A minibinder against a Flavobacterium phosphopantetheinyl transferase

An isoleucine at the very end of the target chain offers a hydrophobic patch beside an exposed strand edge. The target is a Flavobacterium phosphopantetheinyl transferase, possibly one domain of the full protein, and the binder has 65 residues. All structures and changes in binding here are predictions, not measurements.

Target sequence: MIGNDLVDLATAAKESNWRRKGYLGKIFTDSEQSYIKNSVLQETAVWVLWSMKEAAYKIWNRKSGIRSFNPKSFQCDVARMNQSAASGTIRVGGTFYLSDTQINSEFVHTVCRIADCRKPLFVTIVKHESDIERRNDLTRDMNGILRVAGVPGALISKSHHGGYCSYLSTFKMI

Starting binder: MKINIRDMTKDEIYELIEELAKELGVDLDDAIISLDVDKDGNIKSLEFKAYDENGKKKFILVLKN

Computed backbone of the complex, before any changes:
């Protein structure tokens, strides 16, 4: 079980005023808000935490079938963060996910997995969906989830934001 | 470590990752290999995160064109 979330930082800055009163309190727990406020790179911390919640939600949604997203239910703990990477955990009820985030000037991309997922993971980031989705072995199921044919147990997760598309897979996408 | 990916194919990059994993004694079972591809289909950057046998993060390699 794997999930991902990509945040185009330039697009996020235009779409969201995270400094607006009430914004952080709607999305983040008190401890997460405290983490953001104490961070050297506050805006990056916002998108790291947000992307952790979104990535974990994808795993949880696929497992539970529940389509309702409550961000505060996805409780994040960032163990490490610097200018290029972060790692941490997300707790949802009794479930626990591991996260790894790639950070640069253009985007934040978070990968989440269950602890039992003992496979190499591959991330492919492109500008256009067609660079990947022209593959004839990619389909969507009845819930719109991207699937790959012909490999038992193979998993794929897609995220698109702004000018970027990311594909997380248990196989080499390219 | 200084590695230039400018003229490497995707297959050469994957072979490099396998060779590095062997040399460094890192476990690929938890590894994350990230390729950022430019508009022309060329690999713009590679990020390789790997862990030791105890699950601790041991190695992060970032290579850019």
């Amino acid at each position: 079980m794997i999930g991902n979330d990509l945040v185009d930082l330039a697009t996020a800055a235009k779409e969201s005023n995270w400094r607006r009163k009430g914004y952080l309190g709607k999305i983040f727990t008190d401890s997460e808000q405290s983490y953001i406020k104490n961070s050297v790179l506050q805006e990056t911390a916002v998108w790291v935490l947000w992307s952790m919640k979104e990535a974990a939600y994808k795993i949880w949604n696929r497992k539970s079938g529940i389509r309702s997203f409550n961000p505060k239910s996805f409780q994040c703990d960032v163990a490490r963060m610097n200018q290029s990477a972060a790692s941490g955990t997300i707790r949802v009820g009794g479930t626990f996910y591991l996260s790894d985030t790639q950070i640069n000037s253009e985007f934040v991309h978070t990968v989440c997995r269950i602890a039992d997922c003992r496979k190499p993971l591959f991330v492919t980031i492109v500008k256009h969906e067609s660079d990947i989705e022209r593959r004839n072995d990619l389909t969507r199921d009845m819930n719109g989830i991207l699937r790959v044919a012909g490999v038992p147990g193979a998993l794929i997760s897609k995220s698109h934001h702004g000018g970027y598309c990311s594909y997380l897979s248990t196989f080499k996408m390219i | 470590m200084k590695i230039n990916i400018r003229d490497m194919t995707k297959d050469e990059i994957y072979e490099l990752i396998e060779e590095l994993a062997k040399e460094l004694g890192v476990d690929l079972d938890d590894a994350i290999i990230s390729l950022d591809v430019d508009k022309d289909g060329n690999i713009k950057s590679l990020e390789f995160k790997a862990y030791d046998e105890n699950g601790k993060k041991k190695f992060i390699l970032v290579l850019k064109n």

At the start, binder residues 29 to 37 run along the target's K119 to I125, pairing backbone to backbone. The binder's first helix covers target F122, K172 and the terminal I174, while its second strand reaches target D100, T101 and Q102. Each step mutates the working design, the best so far, and is compared with it.

The first step is D36V, on the binder's first strand, where the aspartate only grazes target I125. The variant outperforms the start in silico and becomes the working design. The valine lightly touches target F107 as well as I125. It probably helps by replacing a charge beside hydrophobic residues with a nonpolar side chain that favors strands.

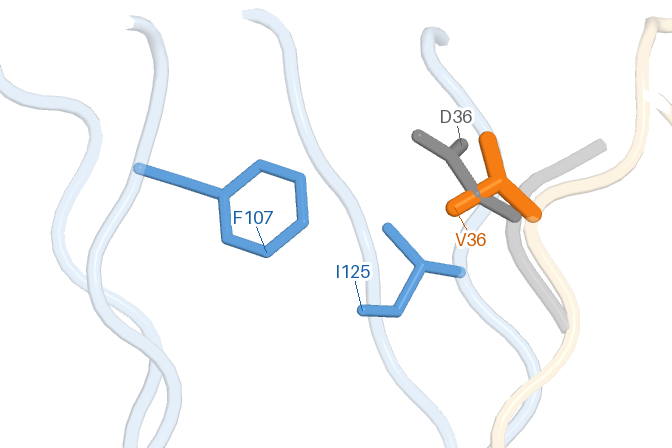
D36V with target F107 and I125, showing the old side chain in gray, the new one in orange and target residues in blue. The close-ups each come from a single predicted structure, whose polar contacts are dashed; a bond that most other predictions lack is treated as absent in the text.

K49N/Y51R changes the second strand. K49 brushes target A85, D100 and T101, and Y51 hydrogen-bonds to D100. In silico the pair is about level with the working design, and it is set aside. N49 keeps only a faint touch on D100, R51 finds no lasting partner, and binder E47 gains a hydrogen bond to target Q102. The tyrosine's bond seems dispensable, though the new one may offset its loss.

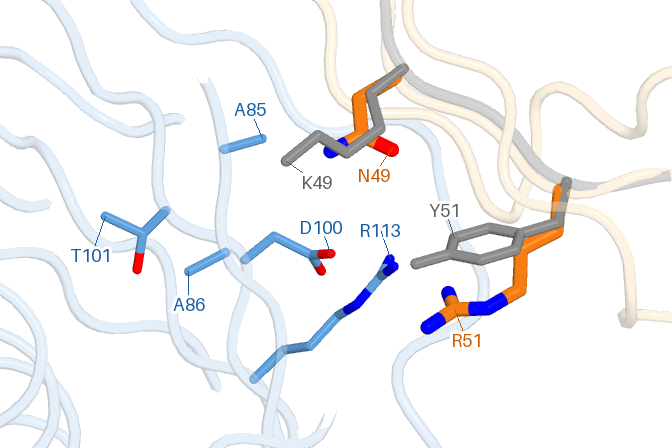
K49N/Y51R with target A85, A86, D100, T101 and R113.

Next comes Y51F/I60V, removing the hydroxyl that bonds to target D100 and shortening a third-strand residue that grazes target A85. This combination outperforms the working design in silico, so both mutations are carried forward. F51 lightly touches target R113, and V60 has no persistent target contact. The contacts do not explain the gain, and neither mutation can be credited alone.

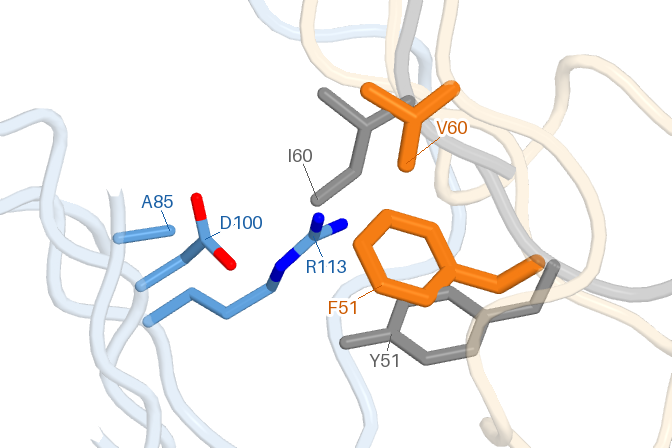
Y51F/I60V with target A85, D100 and R113.

I33R/V37G alters the first strand. I33 pairs with the backbone of target L121 and V123 and rests against F122, while V37 pairs with I125. The variant underperforms by a wide margin in silico and is dropped. No reliable bound arrangement is predicted, so there are no new contacts to read. A charge against F122 and a flexible glycine in the strand could each disturb the pairing.

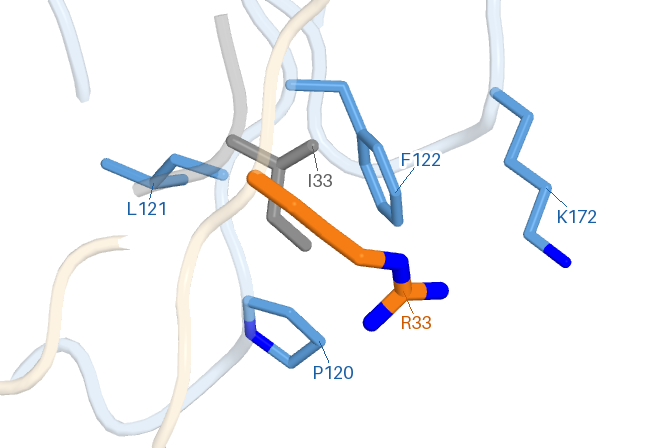
I33R, overlaid on the earlier design's pose, with target P120, L121, F122 and K172.

A31I enlarges a binder loop residue whose backbone bonds to target L121. The result is a tie in silico, and the alanine stays. The isoleucine keeps that bond and leans on target P120, and binder D29 gains contact with target K119, but binder D30 loses its backbone bond to target R113. The gains and the loss may cancel.

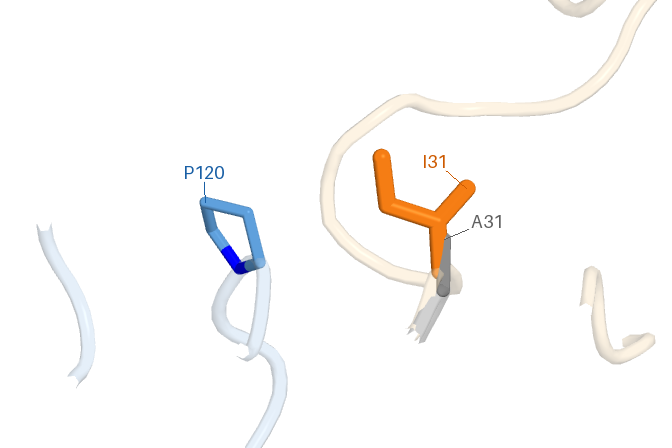
A31I with target P120.

Y14Q, in the first helix, replaces a ring lying against target F122 and K172. It underperforms heavily in silico and is not kept. The glutamine still touches K172 and even hydrogen-bonds to it, but leaves F122. Elsewhere, binder F51 settles against target D100 and binder S34 loses a hydrogen bond to target Q102. An exposed polar bond is probably a poor trade for aromatic cover over F122.

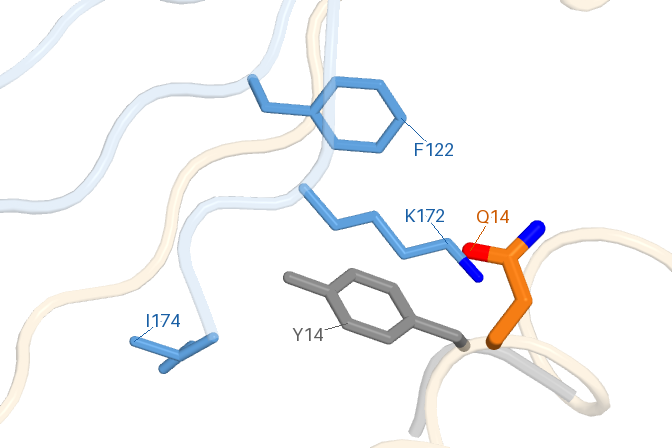
Y14Q with target F122, K172 and I174.

Y14W puts a larger ring in place of the same tyrosine over target F122 and K172. It matches the working design in silico, which therefore keeps Y14. Tryptophan preserves both contacts. Binder E18 gains a salt bridge to K172 and binder I43 reaches target I174, while D30 loses its backbone bond to target R113. Together with Y14Q, this suggests that an aromatic face matters more than which ring supplies it.

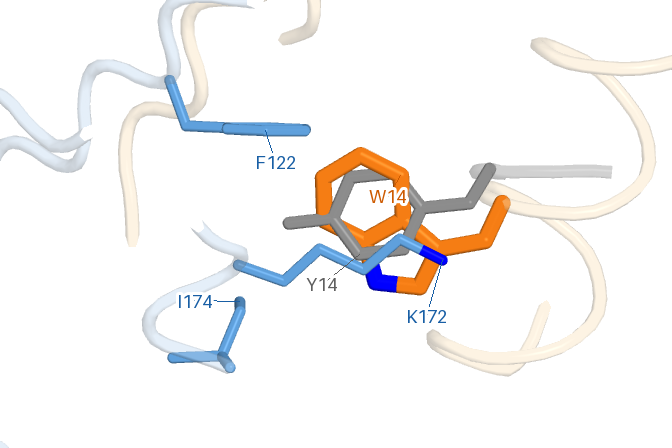
Y14W with target F122, K172 and I174.

L35G removes a first-strand side chain that sits against target I174, at a position whose backbone pairs with V123 and I125. In silico the variant underperforms severely, and it is discarded. The backbone bonds survive. Binder V37 and I43 now touch I174 and F51 touches target D100, but S34 and E47 lose their contacts with target Q102. Backbone pairing alone appears insufficient: glycine probably leaves a hollow and loosens the strand.

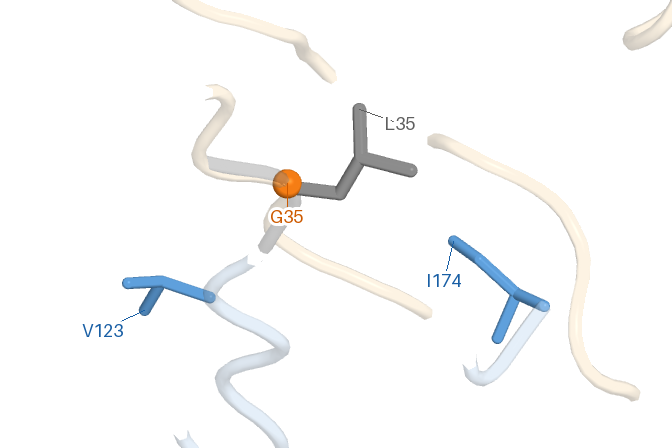
L35G with target V123 and I174.

E47N shortens and neutralizes a second-strand residue lying against target Q102. Performance in silico is essentially unchanged, and E47 remains. The asparagine also lies against Q102, while binder V36 closes on target I125 and D29 loses contact with target R118. This contact does not seem to need a negative charge.

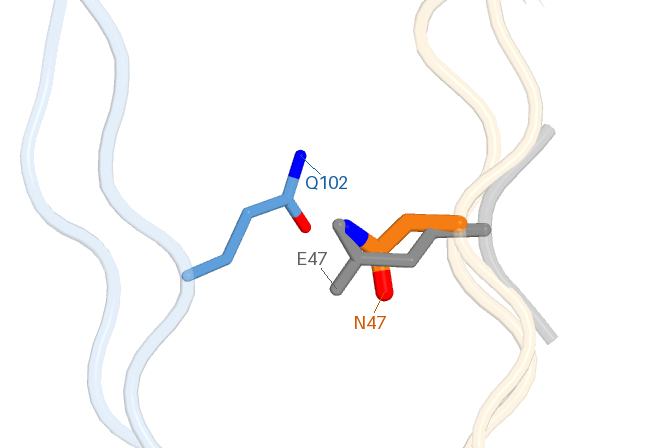
E47N with target Q102.

L35I swaps the leucine against target I174 for its isomer. It underperforms in silico, and the leucine is retained. Isoleucine keeps the backbone pairing and the I174 contact and adds target T124, while binder V37 gains target V126. These extra contacts do not account for the decline. Branching next to the backbone may simply fit this space less well than leucine's longer reach.

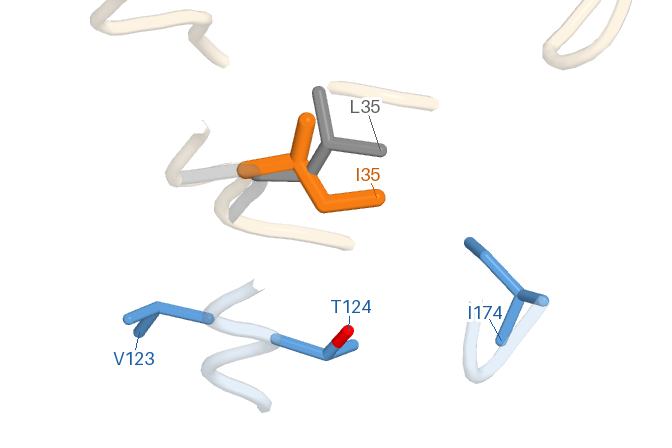
L35I with target V123, T124 and I174.

Y14R/I33F changes both binder residues that cover target F122, with Y14 also touching K172 and I33 pairing with L121 and V123. The double mutant underperforms sharply in silico and goes no further. F33 keeps the isoleucine's contacts, but R14 leaves F122 and K172 and bonds to the backbone of target I174. Binder E18, V36 and V37 gain contacts with target K172, I125 and V126, respectively. Losing the ring at 14 would fit the Y14Q result, although crowding by F33 cannot be excluded.

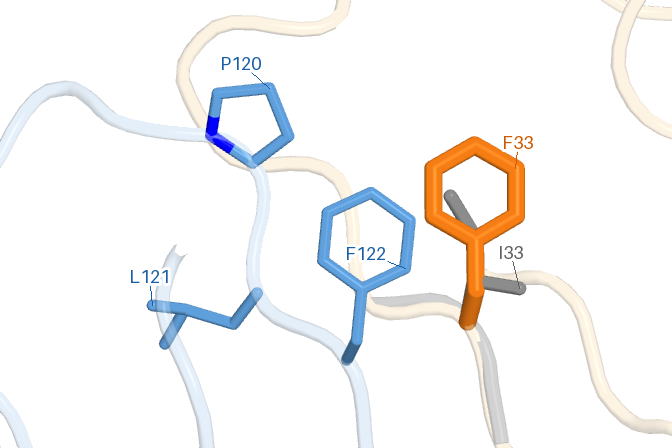
I33F with target P120, L121 and F122.

A31R/I32N sits where the binder's loop enters the first strand. A31 bonds to the backbone of target L121, and I32 rests against target D100. In silico this pair greatly underperforms the working design, which stands. The prediction yields no dependable complex. Arginine may be unwelcome near the target's R113, R118 and K119, and asparagine gives up a nonpolar, strand-favoring side chain, but their effects cannot be separated.

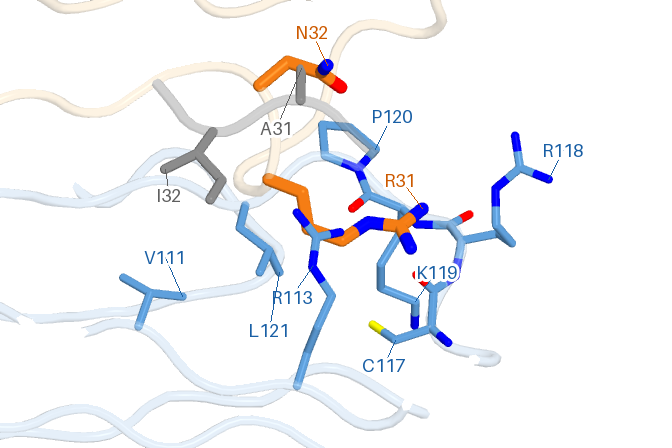
A31R/I32N, overlaid on the earlier design's pose, with target V111, R113 and C117 through L121.

D30N neutralizes a binder loop aspartate that lies against target R118, forms a salt bridge with it and makes a backbone hydrogen bond to R113. The mutation outperforms the working design in silico and is carried forward. Asparagine keeps the R113 bond and gives up R118, so the contacts offer no clear explanation. An exposed salt bridge may be worth little, and removing a charge from a loop that also holds D27 and D29 may ease repulsion within the binder.

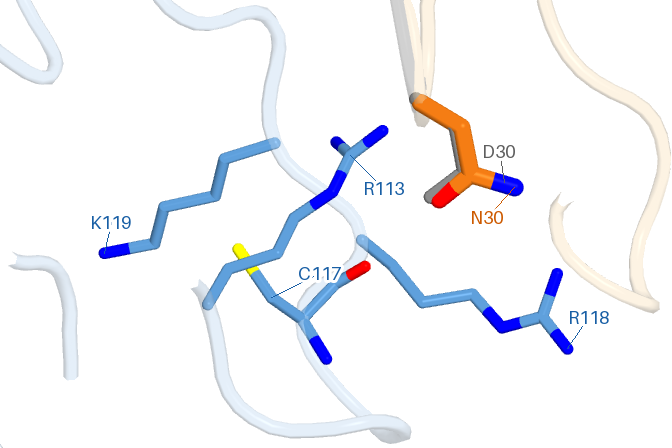
D30N with target R113, C117, R118 and K119.

K10L changes a first-helix lysine that lies against target I174. The variant underperforms in silico and is left behind. Leucine still touches I174, but binder S34 loses its hydrogen bond to target Q102. The cause is uncertain. Lysine may suit this spot because it offers a nonpolar stem to I174 and a charged tip to the solvent or the nearby chain terminus.

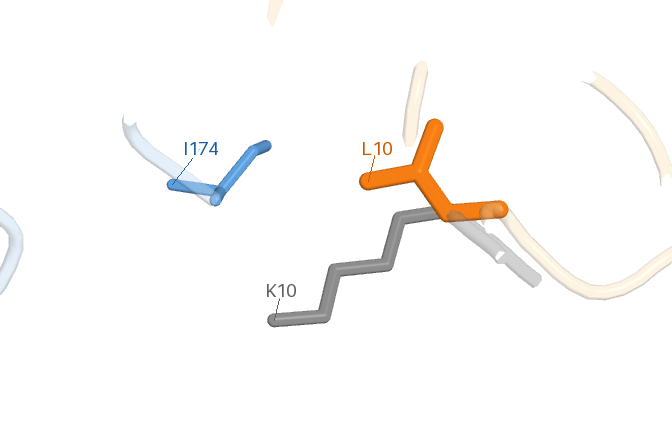
K10L with target I174.

L35I is tried again, now with N30 in place, on the leucine that touches target I174 and pairs with V123 and I125. Once more it underperforms in silico, and L35 stays. The isoleucine again keeps those contacts and adds target T124. The repeat supports a preference for leucine's shape over an equally hydrophobic alternative.

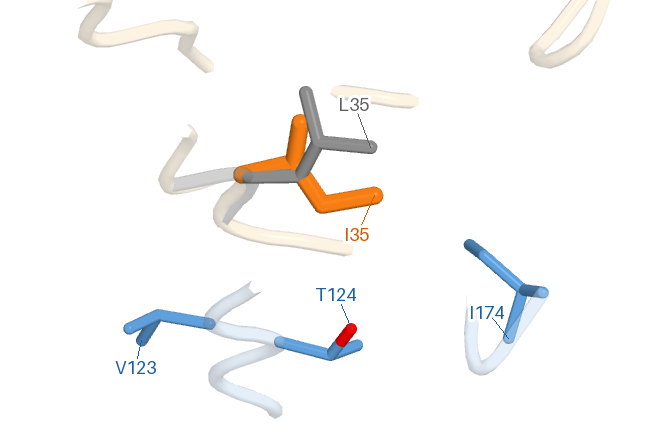
L35I in the N30 background, with target V123, T124 and I174.

K57Q neutralizes a binder loop lysine that skims target A85 and D100. It makes no appreciable difference in silico and is not adopted. The glutamine just reaches target R80, and binder E47 now lies near the like charge of target D100. Position 57 is probably too peripheral to matter much.

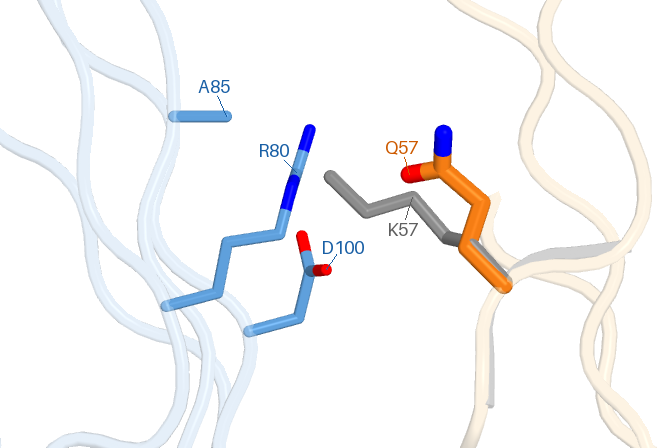
K57Q with target R80, A85 and D100.

The best design overall carries D30N/D36V/Y51F/I60V. It outperforms the start by a large margin in silico, and its interface is predicted with confidence. In its model, V36 sits against target F107, F51 lies against D100, K49 forms a salt bridge with D100, and S34 hydrogen-bonds to Q102.

Final binder: MKINIRDMTKDEIYELIEELAKELGVDLDNAIISLVVDKDGNIKSLEFKAFDENGKKKFVLVLKN

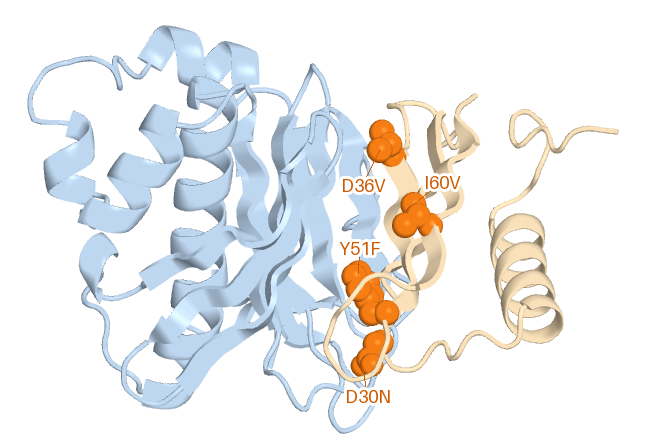
The final complex, with the target in pale blue, the binder in pale orange and side chains that differ from the start as orange spheres.

For this target, the predictions favor a binder strand paired with the target backbone from K119 to I125 and supported by well-fitted nonpolar side chains. Binder position 14 wants an aromatic ring, tyrosine or tryptophan, over target F122 and K172. Position 35 wants leucine against target I174, and position 36 does better with valine than aspartate beside F107 and I125. Lysine is preferred to leucine at 10, and asparagine to aspartate at 30. F51 and V60 are supported only as a pair, while the substitutions tried at 47 and 57, and isoleucine at 31, change little.

The predictions argue against glutamine at 14 and glycine or isoleucine at 35. On the weaker evidence of double mutants, they also favor keeping I32, I33 and V37 and avoiding arginine at 14 and 31. An added contact or salt bridge is not in itself a sign of better predicted binding here, and preserving the paired strand and its cover over F122 and I174 appears to count for more.